# Fitting a nanobody to a DUF493 protein

How can one binding loop suit both oily side chains and polar backbone? The site on this DUF493 domain-containing protein from Cytophagales poses that problem, combining aromatic helix residues, a charged N-terminal stretch and a mostly hydrophobic C-terminal tail. Structures and binding outcomes here are predictions from modelled interfaces, not measurements.

Target sequence: MKEKFNEAAFKERLEAQTSFPTLYPFKFIVPKKSLAELKALFPNRQLVFKDSSKGNYTSVSFQLMVPNSERILEVYRKAATVEGLIAL

Starting nanobody: QVQLQESGGGLVQAGGSLRLSCAASGSISSFSIFGWYRQAPGKEREFVAGISSGGGTGYADSVKGRFTISRDNAKNTVYLQMNSLKPEDTAVYYCAVGNAIFRPRGSFIEEIFQYWGQGTQVTVSS

The two are predicted to dock like this:
């Protein structure tokens, strides 16, 4: 079960700190068992993978040129469907 | 940039209590998650307790019922109240902080924590 994502607070902080368009860095951490699920959601992205030192998790990164904050929220909503995912 | 400073460590007899504090300075996110870890000589660092921005807590089984984590968001300070201390609790205690926009409830994996304090020694004599 995930802690609730406060989109309004996140959007407010993001817009206060960011001029658009921007190249936004996404970083997620997933259990290894969820990696395939995450890949399926972003099939046309060049994902960068790095395993945790203990081997139980994988860090997944990519950058996306975004025109506004709503595009960023759309990516997070999509990522939030992946079991065990942490958005950094 | 975040800087963490632990305090409150020391020597205490078994059965006693200590309260650790961790003062955070710098740019603290509203999505911040704090954790306490400890490392005894010759052992790997292990999770002790964590607290999310929303106040949700998690504890290692070895400390449940004896330790309580809390945070004061106005002071950017996290506390670890340690009661019924045992010699096995002897370690250097580290404060850590990270950010997560969202995560599974109760997940306090080390990969979340970006900044670490220098540690405070806790020694429990028998």
């Amino acid at each position: 079960m995930k802690e609730k994502f406060n989109e309004a607070a996140f959007k407010e902080r993001l817009e206060a700190q960011t001029s658009f368009p921007t190249l936004y860095p996404f970083k997620f951490i997933v259990p290894k068992k969820s990696l395939a699920e995450l890949k399926a959601l972003f099939p046309n992205r060049q994902l960068v993978f790095k395993d945790s030192s203990k081997g139980n998790y994988t860090s997944v990164s990519f950058q996306l040129m975004v025109p506004n904050s709503e595009r960023i929220l759309e990516v997070y909503r999509k990522a939030a469907t992946v079991e065990g995912l942490i958005a950094l | 940039q975040v800087q963490l400073q632990e305090s409150g460590g020391g020597l205490v007899q078994a059965g006693g209590s200590l309260r650790l504090s961790c003062a955070a300075s710098g740019s603290i996110s509203s999505f911040s998650i704090f954790g306490w870890y400890r490392q005894a000589p010759g052992k790997e660092r292990e999770f002790v307790a964590g607290i999310s921005s929303g106040g949700g807590t998690g504890y290692a089984d070895s400390v449940k019922g004896r330790f309580t984590i809390s945070r004061d968001n106005a002071k950017n300070t996290v506390y670890l109240q340690m009661n019924s201390l045992k010699p096995e609790d002897t370690a250097v205690y580290y404060c850590a902080v990270g950010n997560a926009i969202f995560r599974p409830r109760g997940s306090f994996i080390e990969e979340i924590f970006q900044y670490w304090g220098q540690g405070t020694q806790v020694t429990v004599s028998s």

Numbering runs sequentially along each chain, not by an antibody scheme. Every replacement is in the binder, in CDR3 unless stated otherwise. Each mutant is built on the running best, initially the starting nanobody, and compared with it.

## p.Ile101Asn + p.Ser107Lys

Binder Ile101 packs against target Phe5, Phe10, Tyr76, Ala87 and Leu88, and forms a backbone hydrogen bond with Ala87. Binder Ser107 grazes target Ile86. Judge this mutant: does predicted binding drop?

Result: Yes, it drops sharply, and both replacements are discarded. No reliable bound arrangement emerges. A polar amide probably suits the hydrophobic cluster poorly, though the lysine may contribute.

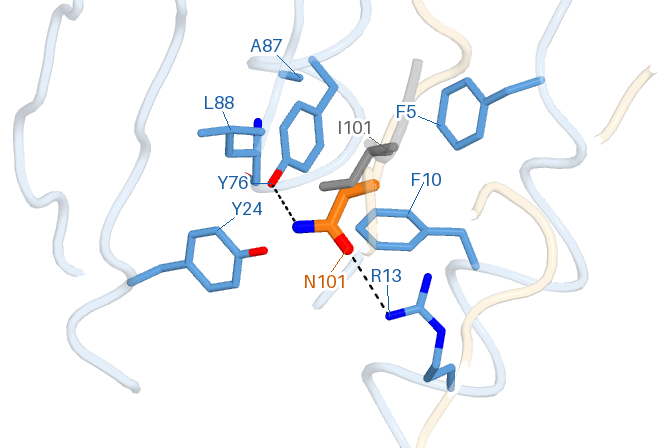
Close-up of p.Ile101Asn near target Phe5, Phe10 and Tyr76, with the old side chain gray, the new one orange and target residues blue. Each close-up shows one of several predicted models, with close polar atoms joined by dashes; only those that persist from model to model count as bonds in the text.

## p.Phe102Asp + p.Arg105Lys

Binder Phe102 lies against target Phe5, Tyr76, Ala79, Ala80, Leu85 and Ala87, bonding to Ala87's backbone. Binder Arg105 has packing and a backbone bond with target Met1. How do these replacements change predicted affinity?

Result: They probably lower it greatly, and neither is kept. Asp102 retains only target Phe5 and the Ala87 bond, while Lys105 merely brushes target Met1 and Glu3. A small carboxylate likely cannot substitute for a ring in such oily surroundings.

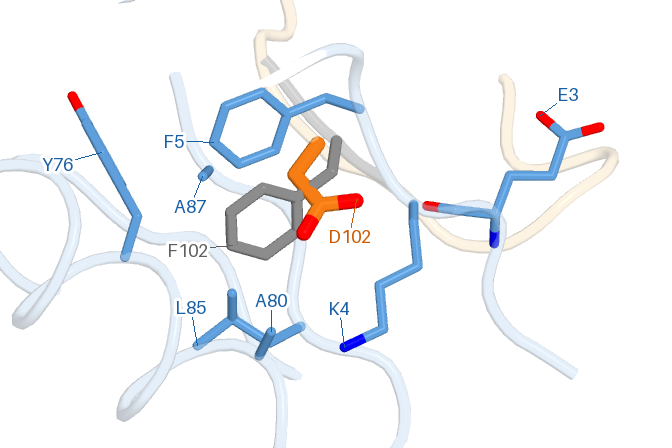
Close-up of p.Phe102Asp with target Phe5, Tyr76 and Leu85.

## p.Ser29Asn + p.Arg105Gln

Binder Ser29, in CDR1, skims target Arg13, and binder Arg105 holds target Met1. Does this pair tend to improve or spoil modelled binding?

Result: It seems to do neither, so the running best stands. Gln105 keeps the backbone bond to target Met1 without the packing, Asn29 finds no lasting partner, and binder Phe31 leaves target Phe10. A positive charge at 105 appears dispensable, as fits a bond made through the main chain.

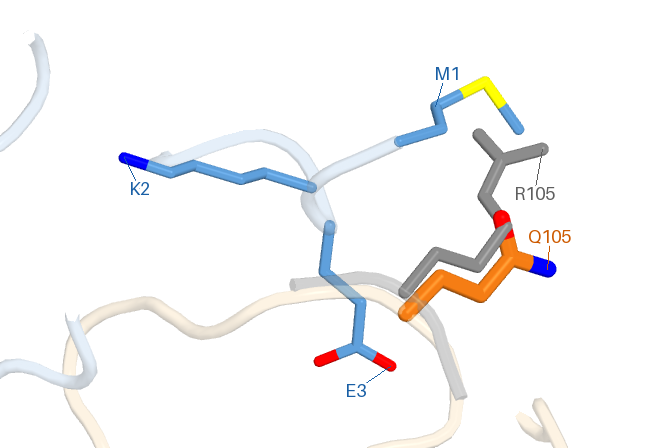
Close-up of p.Arg105Gln with target Met1, Lys2 and Glu3.

## p.Ala100Met + p.Arg103Trp

Binder Ala100 lightly touches target Ile86, Ala87 and Leu88. Binder Arg103 packs on target Ile86 and holds target Glu3 by both a salt bridge and a backbone bond. Might this mutant be expected to bind more poorly?

Result: Yes, much poorer binding is expected, and it is set aside. Met100 reaches target Leu88 and Trp103 keeps Ile86, but both links to Glu3 vanish. Binder Phe31 shifts from target Phe10 to Glu3, and binder Glu111 bonds to target Ser53's backbone. These gains apparently cannot offset the lost polar links.

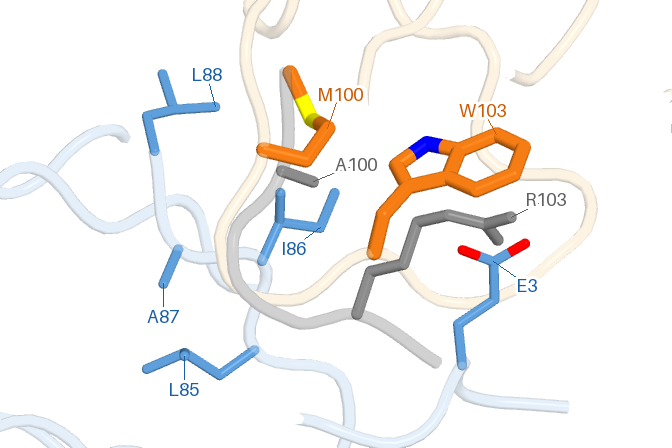
Close-up of p.Ala100Met + p.Arg103Trp with target Glu3, Ile86 and Leu88.

## p.Pro104Phe + p.Ile109Leu

Binder Pro104 rests on target Gly84, and binder Ile109 on target Tyr57 and Ile86. Is predicted binding better or worse than for the running best?

Result: Far worse, so neither replacement stays. The mutant has no dependable placement on the target. Proline restricts backbone rotation and isoleucine branches beside the backbone, so losing either could loosen the loop.

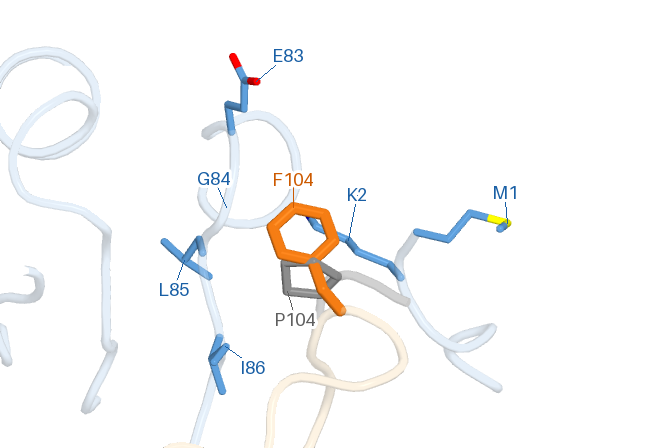
Close-up of p.Pro104Phe with target Gly84, Leu85 and Ile86.

## p.Phe31Arg + p.Pro104Tyr

Binder Phe31, in CDR1, contacts target Phe10, while binder Pro104 meets target Gly84. Judge the pair: does computed binding drop?

Result: Yes, steeply, and the mutant is dropped. Again the bound arrangement is uncertain. A second aromatic at 104 suggests that proline's compact shape matters, but placing a charge beside target Phe10 could also be costly.

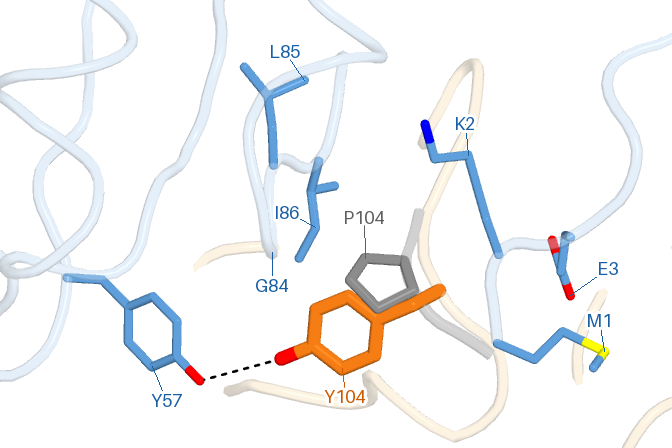
Close-up of p.Pro104Tyr with target Gly84, Leu85 and Ile86.

## p.Ile109Val + p.Glu111Asp

Binder Ile109 packs against target Tyr57 and Ile86, and binder Glu111 against target Ser52. Each replacement removes one carbon. How does predicted affinity change?

Result: It probably rises, and this mutant becomes the running best. Both shorter residues keep those contacts, and binder Glu110 gains a salt bridge to target Lys54. The trimming may let the loop settle into a better position, although neither replacement can be credited alone.

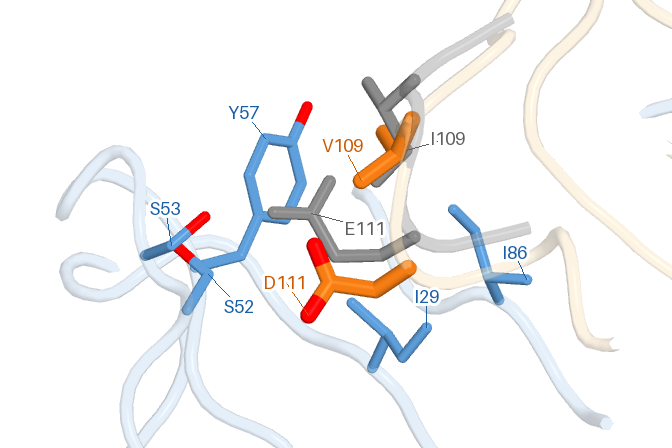
Close-up of p.Ile109Val + p.Glu111Asp with target Ser52, Tyr57 and Ile86.

## p.Ser52Tyr + p.Arg103Ser

Binder Ser52, in CDR2, now only grazes target Glu3. Binder Arg103 bonds to that glutamate and packs on target Ile86. Do these replacements tend to improve or spoil predicted binding?

Result: They tend to spoil it badly, and are discarded. Tyr52 packs on target Glu3 and Ser103 still meets Ile86, but the salt bridge and backbone bond disappear. Packing against the glutamate seems a poor substitute for pairing with its charge.

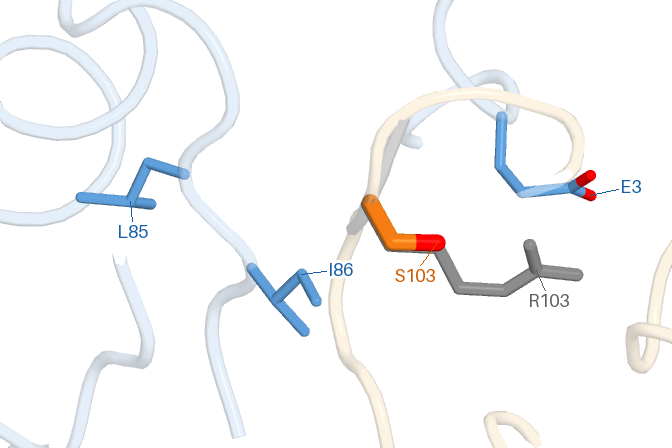
Close-up of p.Arg103Ser with target Glu3, Leu85 and Ile86.

## p.Arg105Gly + p.Val109Leu

Binder Arg105 packs on and bonds to target Met1, and binder Val109 touches target Tyr57 and Ile86. Might poorer binding be expected?

Result: Yes, far poorer binding is expected, so the running best is unchanged. Leu109 keeps both partners, but Gly105 has no stable contact, and binder Arg103 loses its backbone bond to target Glu3. Glycine's flexibility may unsettle this stretch, though leucine could share the blame.

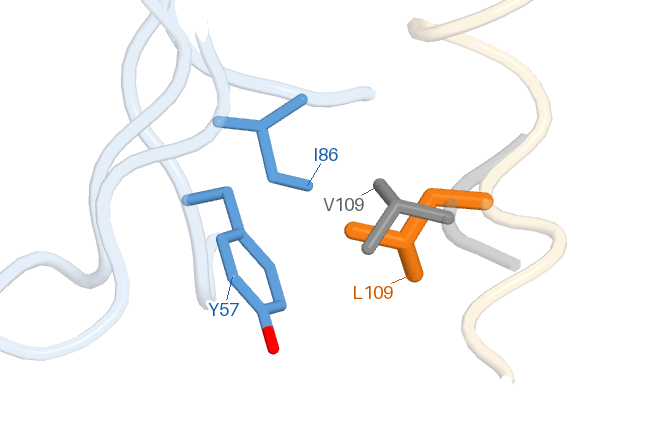
Close-up of p.Val109Leu with target Tyr57 and Ile86.

## p.Ser107Gly + p.Ile112Leu

Binder Ser107 brushes target Ile86, while binder Ile112 packs against it. Is modelled binding better or worse than for the running best?

Result: Much worse, and neither replacement is retained. Gly107 still brushes target Ile86, while Leu112 only skims target Ile29, Ile86 and Leu88. Looser packing or a floppier loop may be responsible, but these small contact changes hardly explain so large a loss.

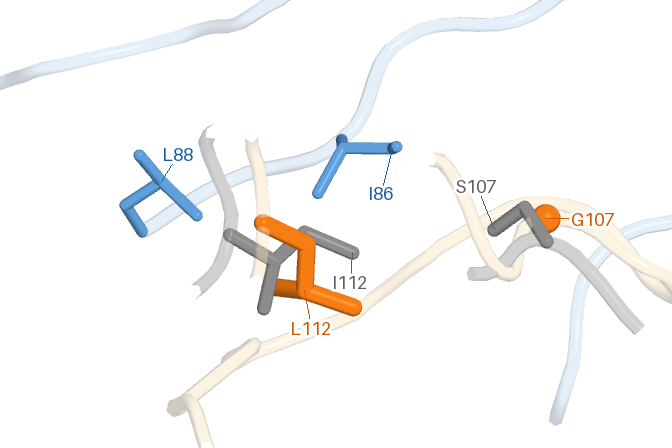
Close-up of p.Ser107Gly + p.Ile112Leu with target Ile86 and Leu88.

## p.Arg103Ile + p.Pro104Gly

Binder Arg103 links target Glu3 and Ile86, and its neighbour Pro104 sits on target Gly84. Judge this mutant: does predicted binding drop?

Result: Yes, heavily, and it is set aside. Ile103 keeps only target Ile86. Gly104 gains a backbone bond to target Leu85, but binder Arg105 loses its bond to Met1. Removing charge and rigidity together probably releases the target's N-terminal stretch.

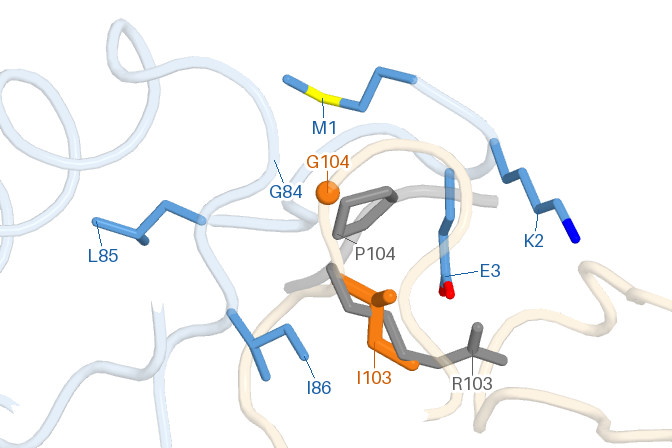
Close-up of p.Arg103Ile + p.Pro104Gly with target Glu3, Gly84 and Leu85.

## p.Ala100Met + p.Glu110Gln

Binder Ala100 lies lightly against target residues 86 to 88, and binder Glu110 forms a salt bridge with target Lys54. What happens to computed affinity?

Result: It probably falls a long way, and both replacements are dropped. No trustworthy complex emerges. Neutral glutamine cannot form the salt bridge, and methionine may crowd the target's tail.

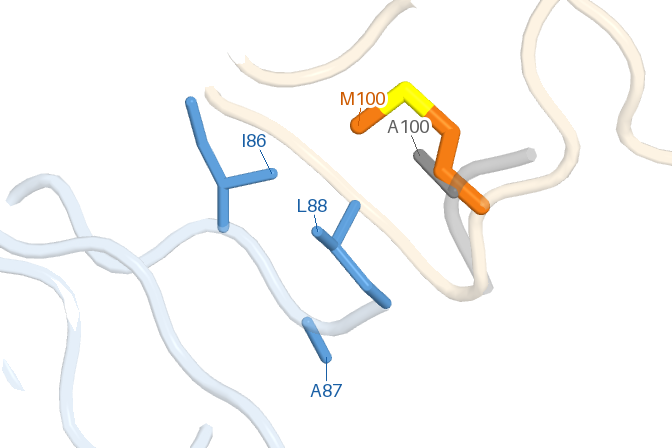
Close-up of p.Ala100Met with target Ile86, Ala87 and Leu88.

## p.Phe102Asp + p.Val109Trp

Binder Phe102 nestles among target Phe5, Tyr76, Ala80, Leu85 and Ala87. Binder Val109 meets target Tyr57 and Ile86. Does the pair tend to improve or spoil predicted binding?

Result: It tends to spoil it severely, and is not kept. The binder's placement is unresolved. Aspartate again brings charge to a hydrophobic patch, and tryptophan may be too bulky where valine fits.

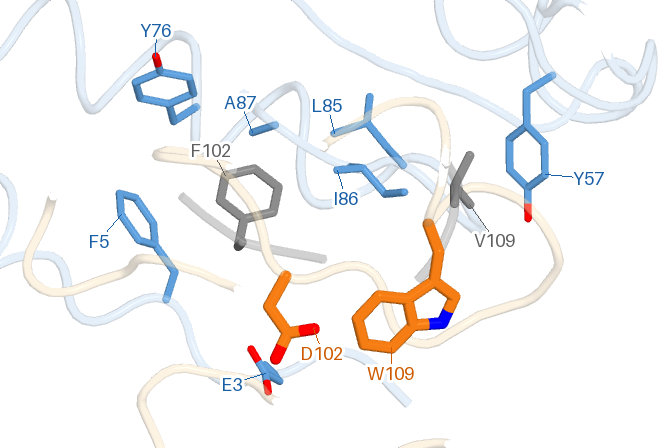
Close-up of p.Phe102Asp + p.Val109Trp, laid onto the earlier design's pose, with target Phe5, Tyr57 and Tyr76.

## p.Ile101Val + p.Asp111Pro

Binder Ile101 contacts target Phe5, Phe10, Tyr76, Ala87 and Leu88, and binder Asp111 touches target Ser52. Might this mutant be expected to bind more poorly?

Result: Yes, a large loss is expected, and the running best stands. No convincing bound arrangement appears. Valine may underfill the aromatic cluster, or proline may bend the loop away from its partners.

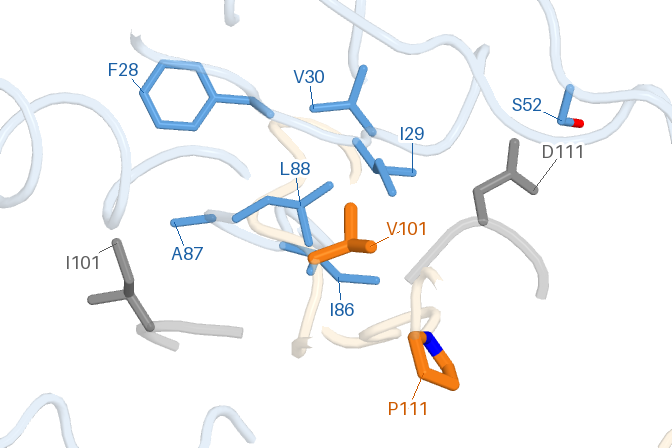
Close-up of p.Ile101Val + p.Asp111Pro, laid onto the earlier design's pose, with target Ser52, Ala87 and Leu88.

## p.Ser30Tyr + p.Arg103Lys

Binder Ser30, in CDR1, grazes target Arg13. Binder Arg103 holds target Glu3 through charge and backbone, and packs on Ile86. Is predicted binding better or worse than for the running best?

Result: Better, and both replacements carry forward. Tyr30 hydrogen-bonds to target Asn6 and packs on Ala9 and Arg13. Lys103 preserves arginine's contacts and adds packing on target Glu3. The gain plausibly comes from covering more of the helix while keeping the charge pair, though the two contributions cannot be separated.

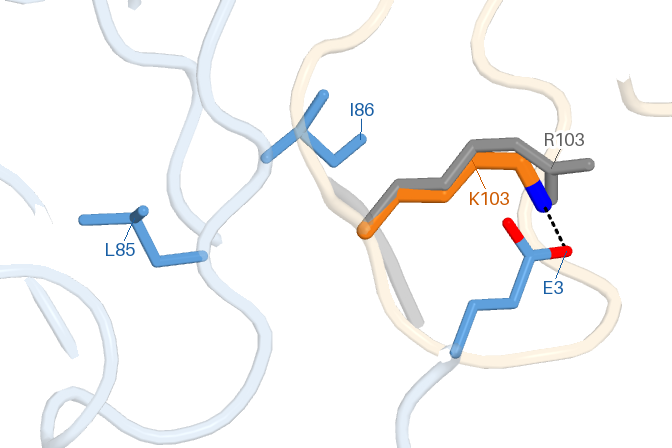
Close-up of p.Arg103Lys with target Glu3, Leu85 and Ile86.

## p.Phe102Leu + p.Asp111Pro

Binder Phe102 packs on target Phe5, Tyr76, Ala80, Leu85 and Ala87. Binder Asp111 now only skims target Ile29, Ser52 and Leu88. Judge the pair: does modelled binding drop?

Result: Yes, drastically, and the mutant is discarded. It has no reliable position on the target. Leucine lacks phenylalanine's broad face, but proline at 111 accompanies the same outcome earlier and could be the cause.

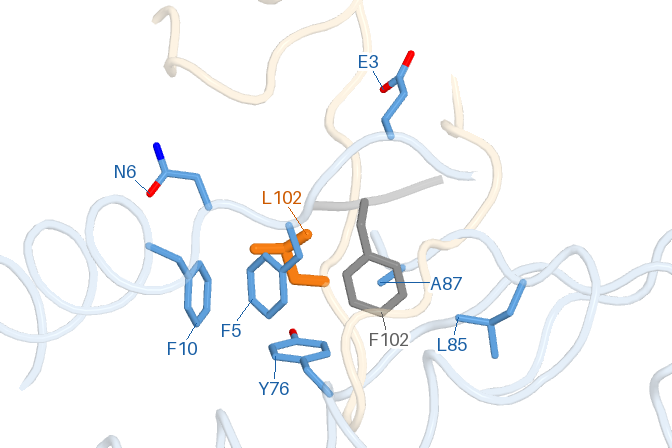
Close-up of p.Phe102Leu, laid onto the earlier design's pose, with target Phe5, Tyr76 and Leu85.

## p.Ile101Leu + p.Arg105Gln

Binder Ile101 sits among target Phe5, Phe10, Tyr76, Ala87 and Leu88, and binder Arg105 holds target Met1. How do these replacements change predicted affinity?

Result: They probably raise it, giving a new running best. Leu101 keeps all five partners and the backbone bond to target Ala87. Gln105 retains target Met1 and adds packing on Glu3. Binder Phe31 gains target Ala9, and binder Asp111 packs on target Ser52 again. Leucine's different branching may improve the fit, but glutamine may also help.

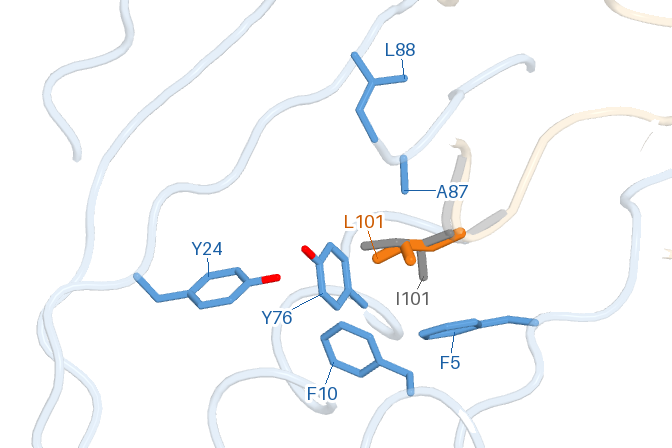
Close-up of p.Ile101Leu with target Phe5, Phe10 and Tyr76.

## The overall best design

The overall best carries p.Ser30Tyr + p.Ile101Leu + p.Arg103Lys + p.Arg105Gln + p.Ile109Val + p.Glu111Asp. Its interface is modelled with confidence, and it is predicted to bind far better than the starting nanobody.

Final sequence: QVQLQESGGGLVQAGGSLRLSCAASGSISYFSIFGWYRQAPGKEREFVAGISSGGGTGYADSVKGRFTISRDNAKNTVYLQMNSLKPEDTAVYYCAVGNALFKPQGSFVEDIFQYWGQGTQVTVSS

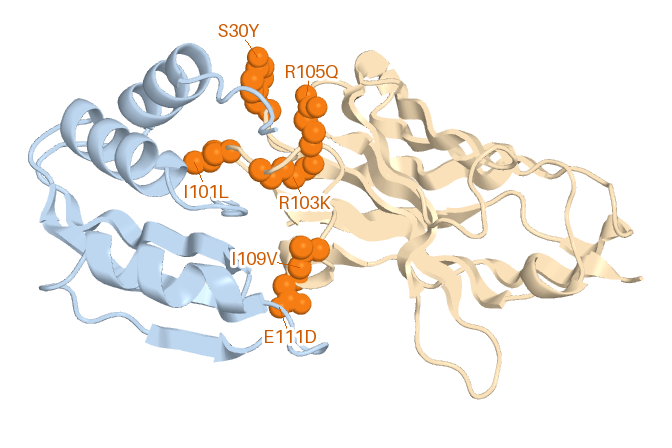
The whole final complex, with the target pale blue, the binder pale orange and side chains that differ from the start as orange spheres.

## What this target wants

Because replacements come in pairs, these preferences are inferences. The predictions favor a hydrophobic centre, with leucine at binder position 101 and phenylalanine at 102, packed against target Phe5 and Tyr76 and bonded to Ala87's backbone. Beside it they favor a positive residue at 103 for target Glu3, proline at 104, and a residue at 105 that keeps the backbone bond to target Met1, which neutral glutamine can do.

Around this centre, they favor aromatics at binder positions 30 and 31 against the target's first helix, valine at 109 and isoleucine at 112 against target Ile86, and aspartate at 111 beside target Ser52. They disfavor polar or smaller side chains at 101 and 102, an uncharged 103, extra bulk at 100 or 104, leucine or tryptophan at 109, proline at 111, and new glycines in CDR3.